The target is a YfiR family protein from Burkholderiales, and the sequence shown may cover just one of its domains. Its binding site spans helices, strands and loops, with both nonpolar and charged side chains.

Target sequence: MDLVTRLLAILRRMLAPLAGVWLMMAGPAHAAEPLEYAVKAAYLAKFPAYVEWPSEAFATPTSPVVVCVVGDDPFGPLLDEALATQQVQGRPMVARRMKAVNRDSGCHIVFFGGNARDEGLRSALVVTDSPSGGGVINFVLRDKRVRFTVDDEAAAQNGLAISSKLLSVALSVKPRGQRG

Starting minibinder, 66 residues: SIKIVFNEPEDDLEKYLGRFLDEDDNELSFSALEKLKEGDIVYYQPPNKSGKIKKWIVKNNKIIKE

Here is the predicted structure of the unmutated complex.
């Protein structure tokens, strides 16, 4: 009774420090960089001024531009703050948060924290938080700044026109397909 | 959290392309910018490389043009 009981007590005490070590080694959850995501939110708020949607994407001349964040939300209130100061051709901007998106979600801008998902979206500006994310606009950190790439071919496939001003600011542009 | 405030008219898309530098001309990351304290000086370089570098300051949790 004595030896086995003492060995179990010692083993429990040794496991407790190891459990603490595992918790510490799990690493801290990285909070989104507030200033980085404030800048990305500012871009999302400004992009609609440089993008033309089909007229059918809006119910009325004053219907809002809807910015949908799909999955985890790295912006928090930063996105709502950026949108509150913007109007695009008389349209307010609003944010919506959702787990999944489809063509009936009413989104004009769709943000994915990772790679874009093929959800059959139409008339949506797909924005990703990854240089290889496969969106129309893909955020990338270059030289400690927020830059972005534009896939103008994907924009065309979604029925969107992107102004030459936005294209000129992009780190790179995949051009629309040509005939001939 | 700390905010960057642009007080001058700039192209809406281009104002975020500039660089913030320390006194030794090293570019500051977002995390380094967020750690700045009241009264700290940084140097802002506009996206046009020939643009004049300007002194900016941390005031009231904001990075603003001095």
């Amino acid at each position: 009774m004595d030896l086995v009981t003492r060995l179990l007590a010692i083993l429990r005490r040794m496991l407790a420090p190891l459990a603490g070590v595992w918790l510490m080694m799990a690493g801290p959850a990285h909070a989104a960089e507030p200033l980085e995501y404030a800048v990305k939110a500012a871009y999302l708020a400004k992009f609609p001024a440089y993008v033309e949607w089909p007229s059918e994407a809006f119910a009325t001349p004053t219907s809002p531009v809807v910015v949908c964040v799909v999955g985890d939300d790295p912006f928090g209130p930063l996105l709502d703050e950026a949108l509150a100061t913007q109007q695009v051709q008389g349209r307010p901007m609003v944010a919506r948060r959702m787990k999944a998106v489809n063509r009936d979600s009413g989104c004009h801008i769709v943000f994915f924290g990772g790679n874009a998902r093929d959800e059959g979206l139409r008339s949506a500006l797909v924005v990703t938080d990854s240089p290889s994310g496969g969106g129309v606009i893909n955020f990338v950190l270059r030289d400690k700044r927020v830059r972005f790439t534009v896939d103008d071919e994907a924009a065309a496939q979604n029925g969107l026109a992107i102004s030459s001003k936005l294209l000129s600011v992009a780190l790179s542009v995949k051009p629309r397909g040509q005939r001939g | 959290s700390i905010k960057i405030v642009f007080n001058e008219p700039e192209d809406d898309l281009e104002k975020y392309l500039g660089r913030f530098l320390d006194e030794d001309d090293n570019e500051l990351s977002f995390s380094a910018l967020e750690k700045l304290k009241e009264g700290d000086i940084v140097y802002y370089q506009p996206p046009n490389k020939s643009g004049k570098i300007k002194k900016w300051i941390v005031k009231n949790n904001k990075i603003i043009k001095e």

The binder's first helix lies against target residues that include Tyr43 and Val169, and its second helix sits by target Leu35. All structures and effects on binding described here come from a computer model's assessment of the interface, and none is measured. Each step is compared with the current lead, initially the starting design, and its replacements are kept only if they improve on that lead.

## Step 1: Position 34

Changing glutamate 34 to glutamine alters a second-helix residue that touches target Pro34 and Leu35, hydrogen bonds to the Leu35 backbone and lies near target Glu33. The variant is predicted to bind far worse, and it cannot be placed reliably on the target. The carboxylate's hydrogen bond may be worth more than any relief from repulsion by Glu33.

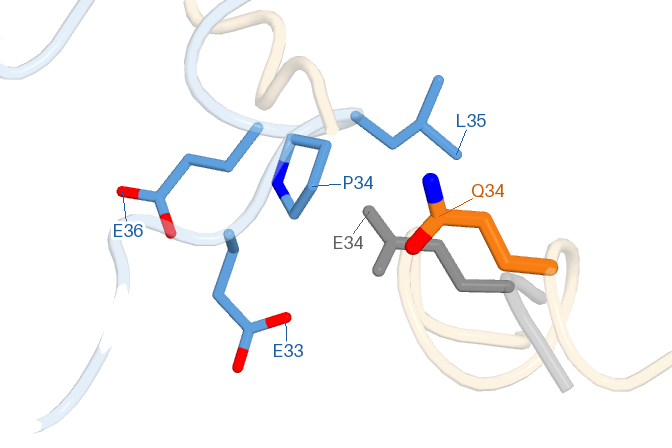
Glutamate 34 (gray) to glutamine (orange), overlaid on the lead's pose, with target Glu33, Pro34, Leu35 and Glu36 (blue). Only one of the repeated predictions is pictured each time, with dashes for its possible hydrogen bonds; the text follows the consensus of the predictions, so the two can differ.

## Step 2: Positions 14 and 16

Two replacements fall in the first helix: glutamate 14 to lysine and tyrosine 16 to glycine. Glu14 touches target Val169, while Tyr16 rests against target Val39, Ala42 and Tyr43. The modelled interaction gets much weaker, and no dependable arrangement emerges. Glycine removes the ring and may loosen the helix, but the charge reversal could also contribute.

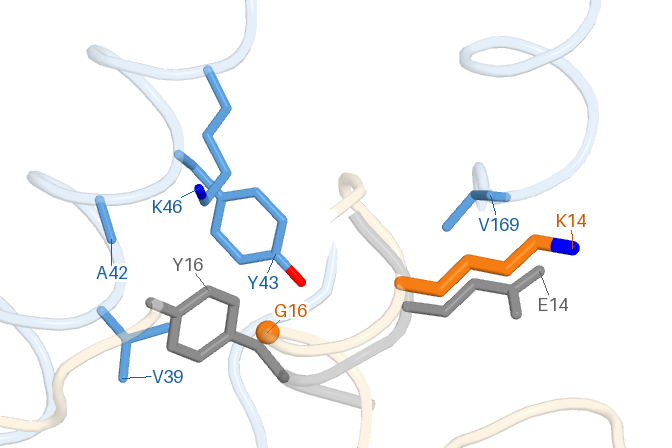
Tyrosine 16 to glycine and glutamate 14 to lysine, with target Val39, Ala42, Tyr43 and Val169.

## Step 3: Position 27

The replacement of glutamate 27 to isoleucine affects a loop residue that touches target Lys144 and makes a backbone hydrogen bond to it. This design is predicted to bind far better and becomes the current lead. Ile27 keeps both contacts. Elsewhere, binder Ile2 reaches target Leu35, binder Glu14 forms a salt bridge with target Lys165, and the charges of binder Arg19 and target Arg145 are no longer close. The branched side chain may steady the loop and help the whole binder settle.

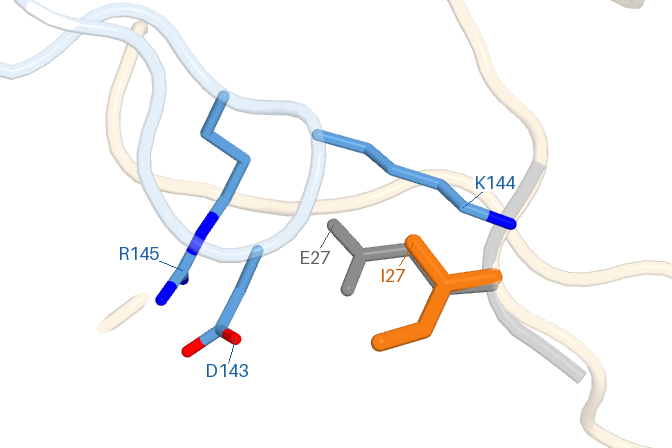
Glutamate 27 to isoleucine, beside target Asp143, Lys144 and Arg145.

## Step 4: Positions 3 and 34

This step combines lysine 3 to threonine, in the first strand, with glutamate 34 to tyrosine. Lys3 forms a salt bridge with target Glu81, and Glu34 bonds to the backbone of target Leu35. The pair is predicted to impair binding severely, leaving the binder's position uncertain. Losing Glu34 could be enough, as in step 1, although the threonine's share is unknown.

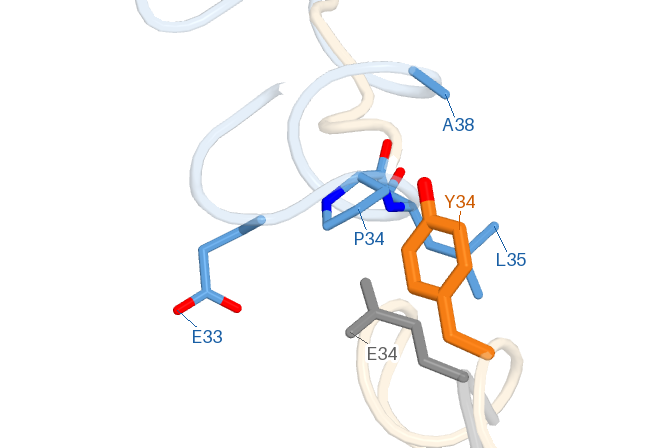
Glutamate 34 to tyrosine, overlaid on the lead's pose near target Glu33, Pro34 and Leu35.

## Step 5: Position 18

Next comes glycine 18 to serine, at a loop position that only grazes target Arg145. The modelled interaction gets weaker. Ser18 gains a backbone hydrogen bond to Arg145, but binder Leu17 loses its own, and binder Ile2 and Lys3 part from target Leu35 and Glu81. Glycine may allow a turn that a side chain distorts.

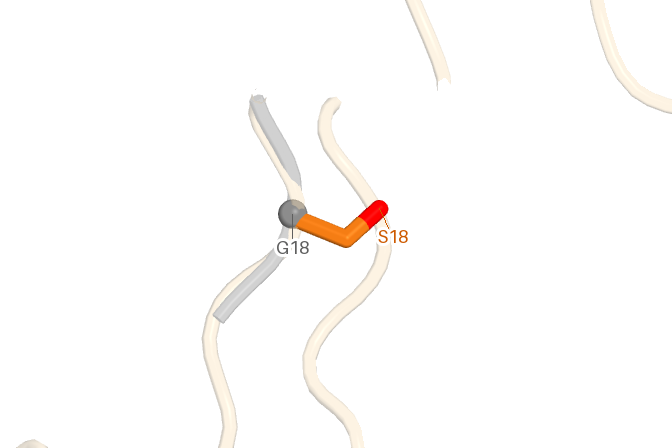
Glycine 18 to serine, with no target residue near enough to be drawn.

## Step 6: Position 14

Glutamate 14 to leucine changes the first-helix residue now paired with target Lys165. The variant is predicted to bind worse. Leu14 cannot form the salt bridge and only brushes target Val169, so it probably gives up a charge pair for very little nonpolar contact.

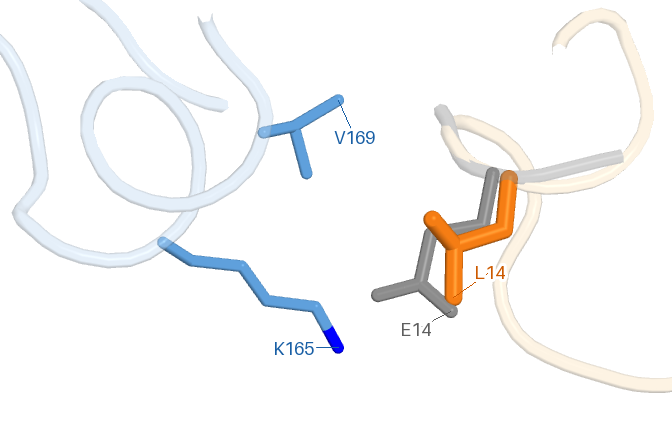
Glutamate 14 to leucine, with target Lys165 and Val169.

## Step 7: Positions 12 and 18

Two loop residues change, aspartate 12 to glutamate and glycine 18 to glutamate. Asp12 lies against target Lys46, and Gly18 skims target Arg145. Together the replacements are predicted to destabilize the complex greatly. Glu12 finds no lasting partner, Glu18 makes a backbone hydrogen bond to Arg145, and binder Ile2 leaves target Leu35. The resemblance to step 5 suggests a disturbed turn, though the lost Lys46 contact may matter too.

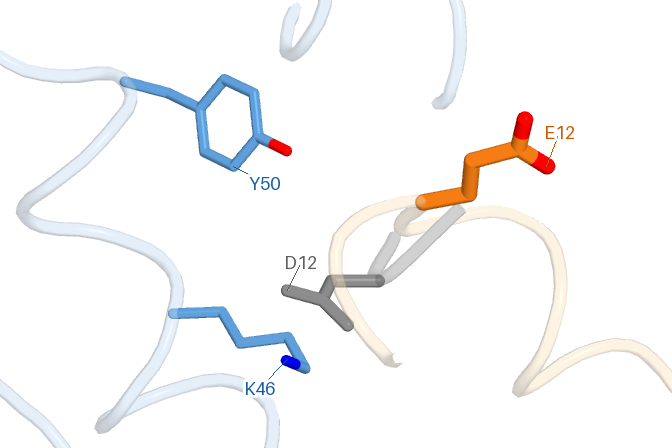
Aspartate 12 to glutamate, near target Lys46 and Tyr50.

## Step 8: Position 30

In the second helix, the replacement is phenylalanine 30 to valine. The ring sits among target Leu35, Glu36, Val39, Arg145 and Val146. Predicted binding is far worse, with no well-defined complex. Valine is probably too short to fill this space between the target's helix and strand.

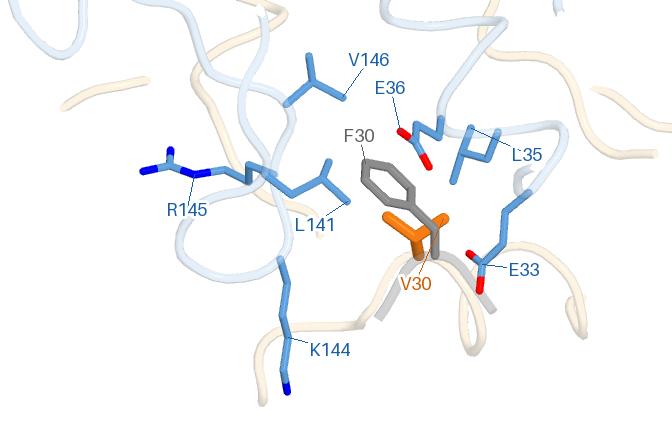
Phenylalanine 30 to valine, amid target Leu35, Glu36, Leu141, Arg145 and Val146.

## Step 9: Positions 12 and 17

Aspartate 12 to histidine accompanies leucine 17 to phenylalanine. Asp12 touches target Lys46, while Leu17, in the first helix, meets target Arg147 and Val169 and has a backbone hydrogen bond to target Arg145. The modelled interaction gets much weaker, and the binder's placement becomes unreliable. The ring may crowd the leucine's niche, or removing the acid beside Lys46 may be costly.

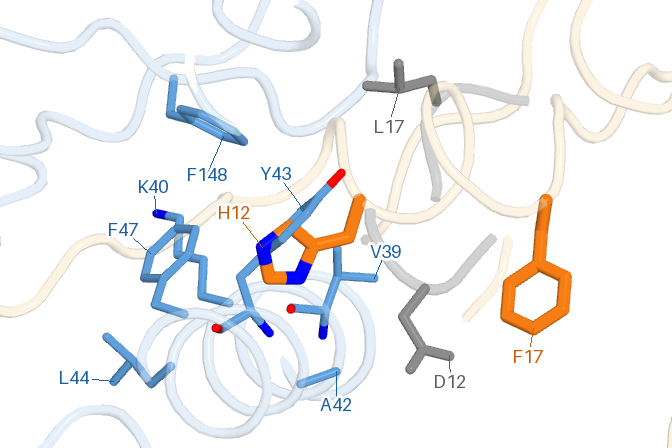
Leucine 17 to phenylalanine and aspartate 12 to histidine, overlaid on the lead's pose with target Val39, Tyr43, Phe47 and Phe148.

## Step 10: Positions 8 and 19

Here the replacements are glutamate 8 to proline and arginine 19 to glutamate. Glu8 lies in a loop with no regular target partner, and Arg19, in the second strand, rests against target Arg145. The design is predicted to bind far worse. Glu19 does form a salt bridge with Arg145, but binder Ile2 loses target Leu35. Proline may reshape the loop at a cost that the new charge pair cannot repay.

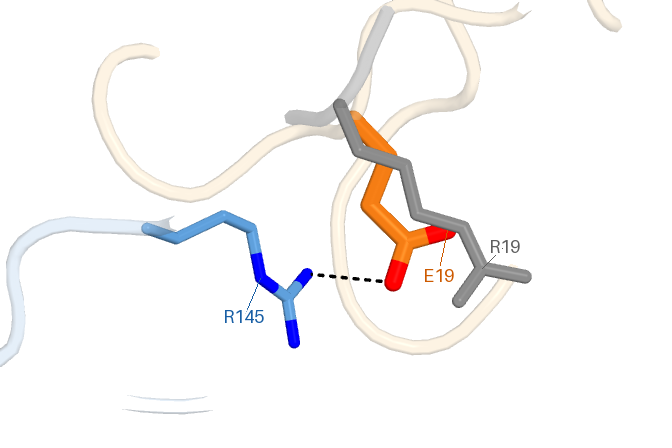
Arginine 19 to glutamate, beside target Arg145.

## Step 11: Position 16

Tyrosine 16 to leucine exchanges the ring that covers target Val39, Ala42 and Tyr43 for an aliphatic group. This is predicted to impair binding. Leu16 keeps Ala42 and Tyr43 and picks up target Lys46, but no longer reaches Val39. The longer, flatter tyrosine seems to span this helical surface better.

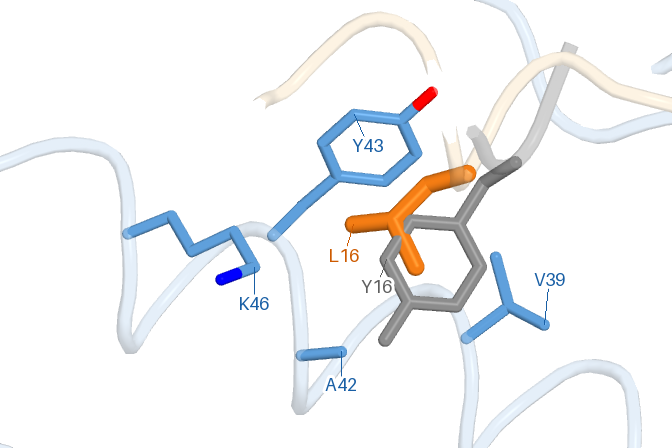
Tyrosine 16 to leucine, against target Val39, Ala42, Tyr43 and Lys46.

## Step 12: Positions 9 and 19

Proline 9 to aspartate is paired with arginine 19 to alanine. Pro9 is a loop residue without a persistent target contact, and Arg19 touches target Arg145. The modelled interaction gets stronger, so both replacements join Ile27 in the current lead. Asp9 also has no lasting partner, and Ala19 still touches Arg145. Less positive charge near that arginine may help, as may a more relaxed loop, but the two effects cannot be separated.

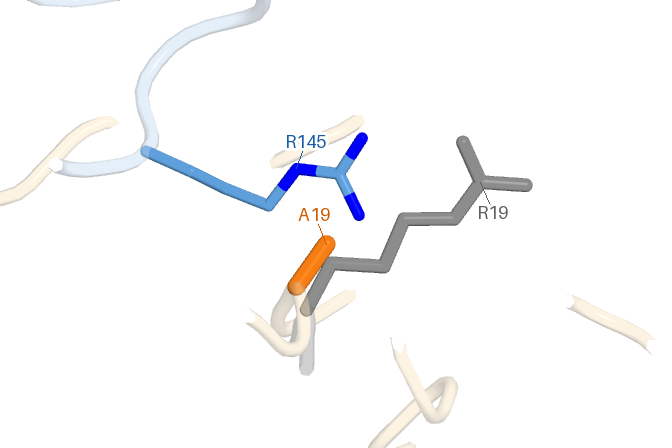
Arginine 19 to alanine, beside target Arg145.

## Step 13: Positions 16 and 32

Tyrosine 16 to leucine now comes with alanine 32 to glutamate. Tyr16 covers target Val39, Ala42 and Tyr43, whereas Ala32, in the second helix, has no regular target contact. The combination is predicted to bind worse. Leu16 again trades Val39 for target Lys46, and Glu32 grazes target Lys144. Binder Asp11 moves its salt bridge from target Lys165 to Lys46, which binder Asp12 releases. Step 11 suggests that the leucine could account for the decline.

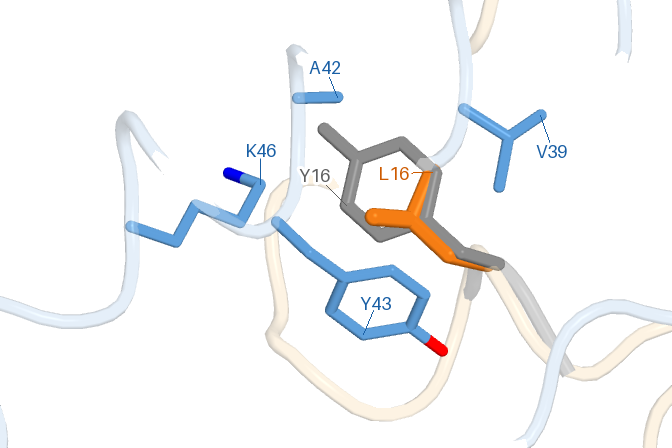
Tyrosine 16 to leucine, with target Val39, Ala42, Tyr43 and Lys46.

## Step 14: Position 19

Alanine 19 to glutamate puts an acid where alanine touches target Arg145. Predicted binding is about the same, and the lead keeps alanine. Glu19 only brushes Arg145, whose backbone hydrogen bond with binder Leu17 gives way to bonds with binder Gly18 and Leu28, while binder Ser29 meets target Lys144. These shifts may cancel out. The tolerance for glutamate also points toward proline as the problem in step 10, although the two backgrounds differ.

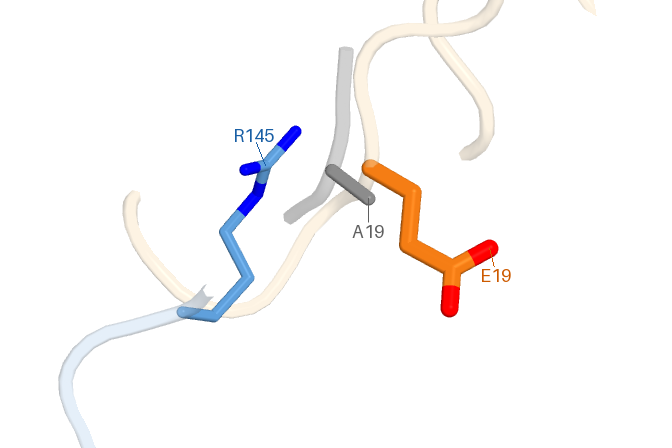
Alanine 19 to glutamate, near target Arg145.

## Step 15: Positions 16 and 19

This step joins tyrosine 16 to valine with alanine 19 to tryptophan. Tyr16 contacts target Val39, Ala42 and Tyr43, and Ala19 contacts target Arg145. The pair is predicted to destabilize the complex markedly. Val16 touches only target Tyr43 and Lys46, while Trp19 stays against Arg145. Binder Leu17 gains contact with Tyr43, but binder Asp11 and Asp12 lose their salt bridges to target Lys165 and Lys46. A small residue at position 16 may let the helix shift, and the bulky tryptophan could add to the cost.

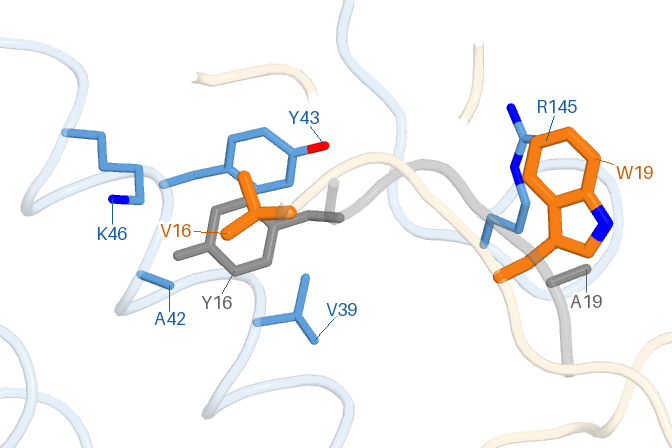
Tyrosine 16 to valine and alanine 19 to tryptophan, with target Val39, Ala42, Tyr43, Lys46 and Arg145.

## Step 16: Position 32

Alanine 32 to glutamate is now made alone, at a position with no consistent target partner. The modelled interaction is essentially unchanged, and alanine stays. Glu32 makes only glancing contact with target Lys144, probably too little to matter. This supports Leu16 as the source of the decline in step 13.

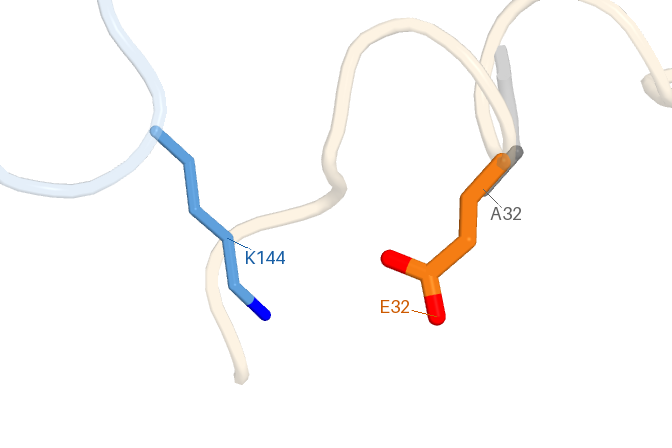
Alanine 32 to glutamate, near target Lys144.

## Step 17: Position 4

In the first strand, isoleucine 4 to tyrosine changes a residue that leans on target Leu35. The variant is predicted to bind worse. Tyr4 hardly meets Leu35, which suggests that a large ring fits here less well than a compact, branched side chain.

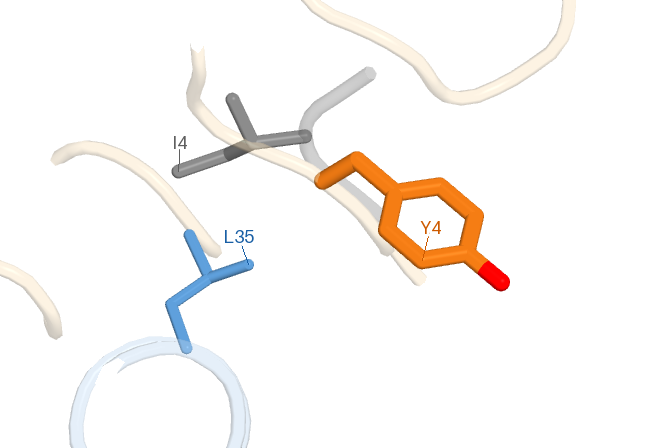
Isoleucine 4 to tyrosine, beside target Leu35.

## Step 18: Positions 4 and 13

Isoleucine 4 to tryptophan is combined with leucine 13 to valine. Ile4 touches target Leu35. Leu13, in the first helix, nestles among target Tyr43, Tyr50, Lys165, Leu166 and Val169, with a backbone hydrogen bond to Tyr43. The modelled interaction gets far weaker. Trp4 lies against target Glu81 and Ala82 instead of Leu35. Val13 loses the hydrogen bond, Lys165 and Val169, and the salt bridges of binder Asp11 and Asp12 disappear. Too much bulk at one position and too little reach at the other may both contribute.

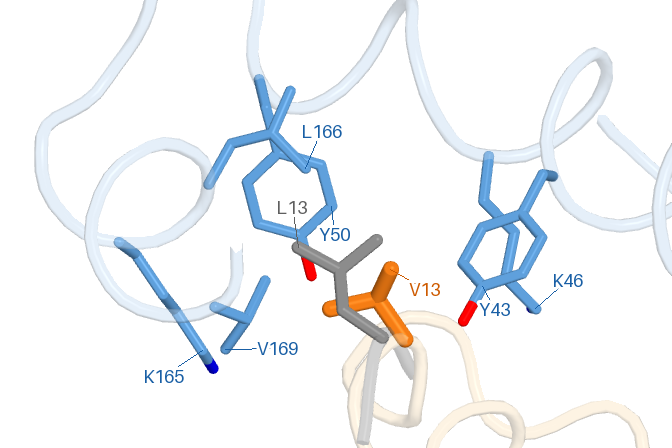
Leucine 13 to valine, among target Tyr43, Tyr50, Lys165, Leu166 and Val169.

The best design overall is the lead from step 12, which carries proline 9 to aspartate, arginine 19 to alanine and glutamate 27 to isoleucine. It is predicted to bind far better than the start, and its interface is modelled with confidence.

Final sequence: SIKIVFNEDEDDLEKYLGAFLDEDDNILSFSALEKLKEGDIVYYQPPNKSGKIKKWIVKNNKIIKE

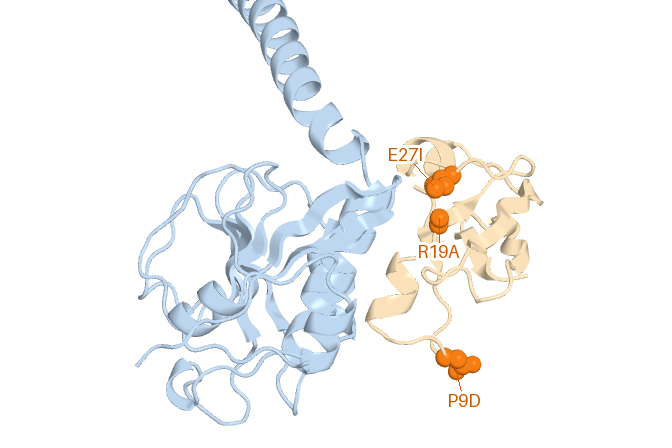
The final complex, with the target pale blue, the binder pale orange and side chains that differ from the start as orange spheres.

Against this target, the predictions favor a binder with two nonpolar clusters. In one, binder Leu13, Tyr16 and Leu17 cover the surface around target Tyr43 and Val169, with tyrosine preferred at position 16 over the smaller residues tried. In the other, binder Ile2, Ile4, Phe30 and Leu33 surround target Leu35, with a compact aliphatic side chain preferred at position 4 and a large ring at 30.

Around these clusters, the predictions favor acids with definite partners: binder Glu34 at the backbone of target Leu35, and binder Glu14 at target Lys165. Binder Asp11 and Asp12 also pair with target lysines, though neither is tested alone. Along target Lys144 and Arg145, the preferred binder has glycine at position 18, isoleucine at 27, and alanine or glutamate at 19. The changes to avoid are shrinking the aromatic anchors, enlarging position 4, removing the paired acids and adding a side chain at 18. A nearby positive charge is not sufficient reason to add an acid, since glutamate brings no predicted gain over alanine at 19 or 32 and fares much worse than isoleucine at 27.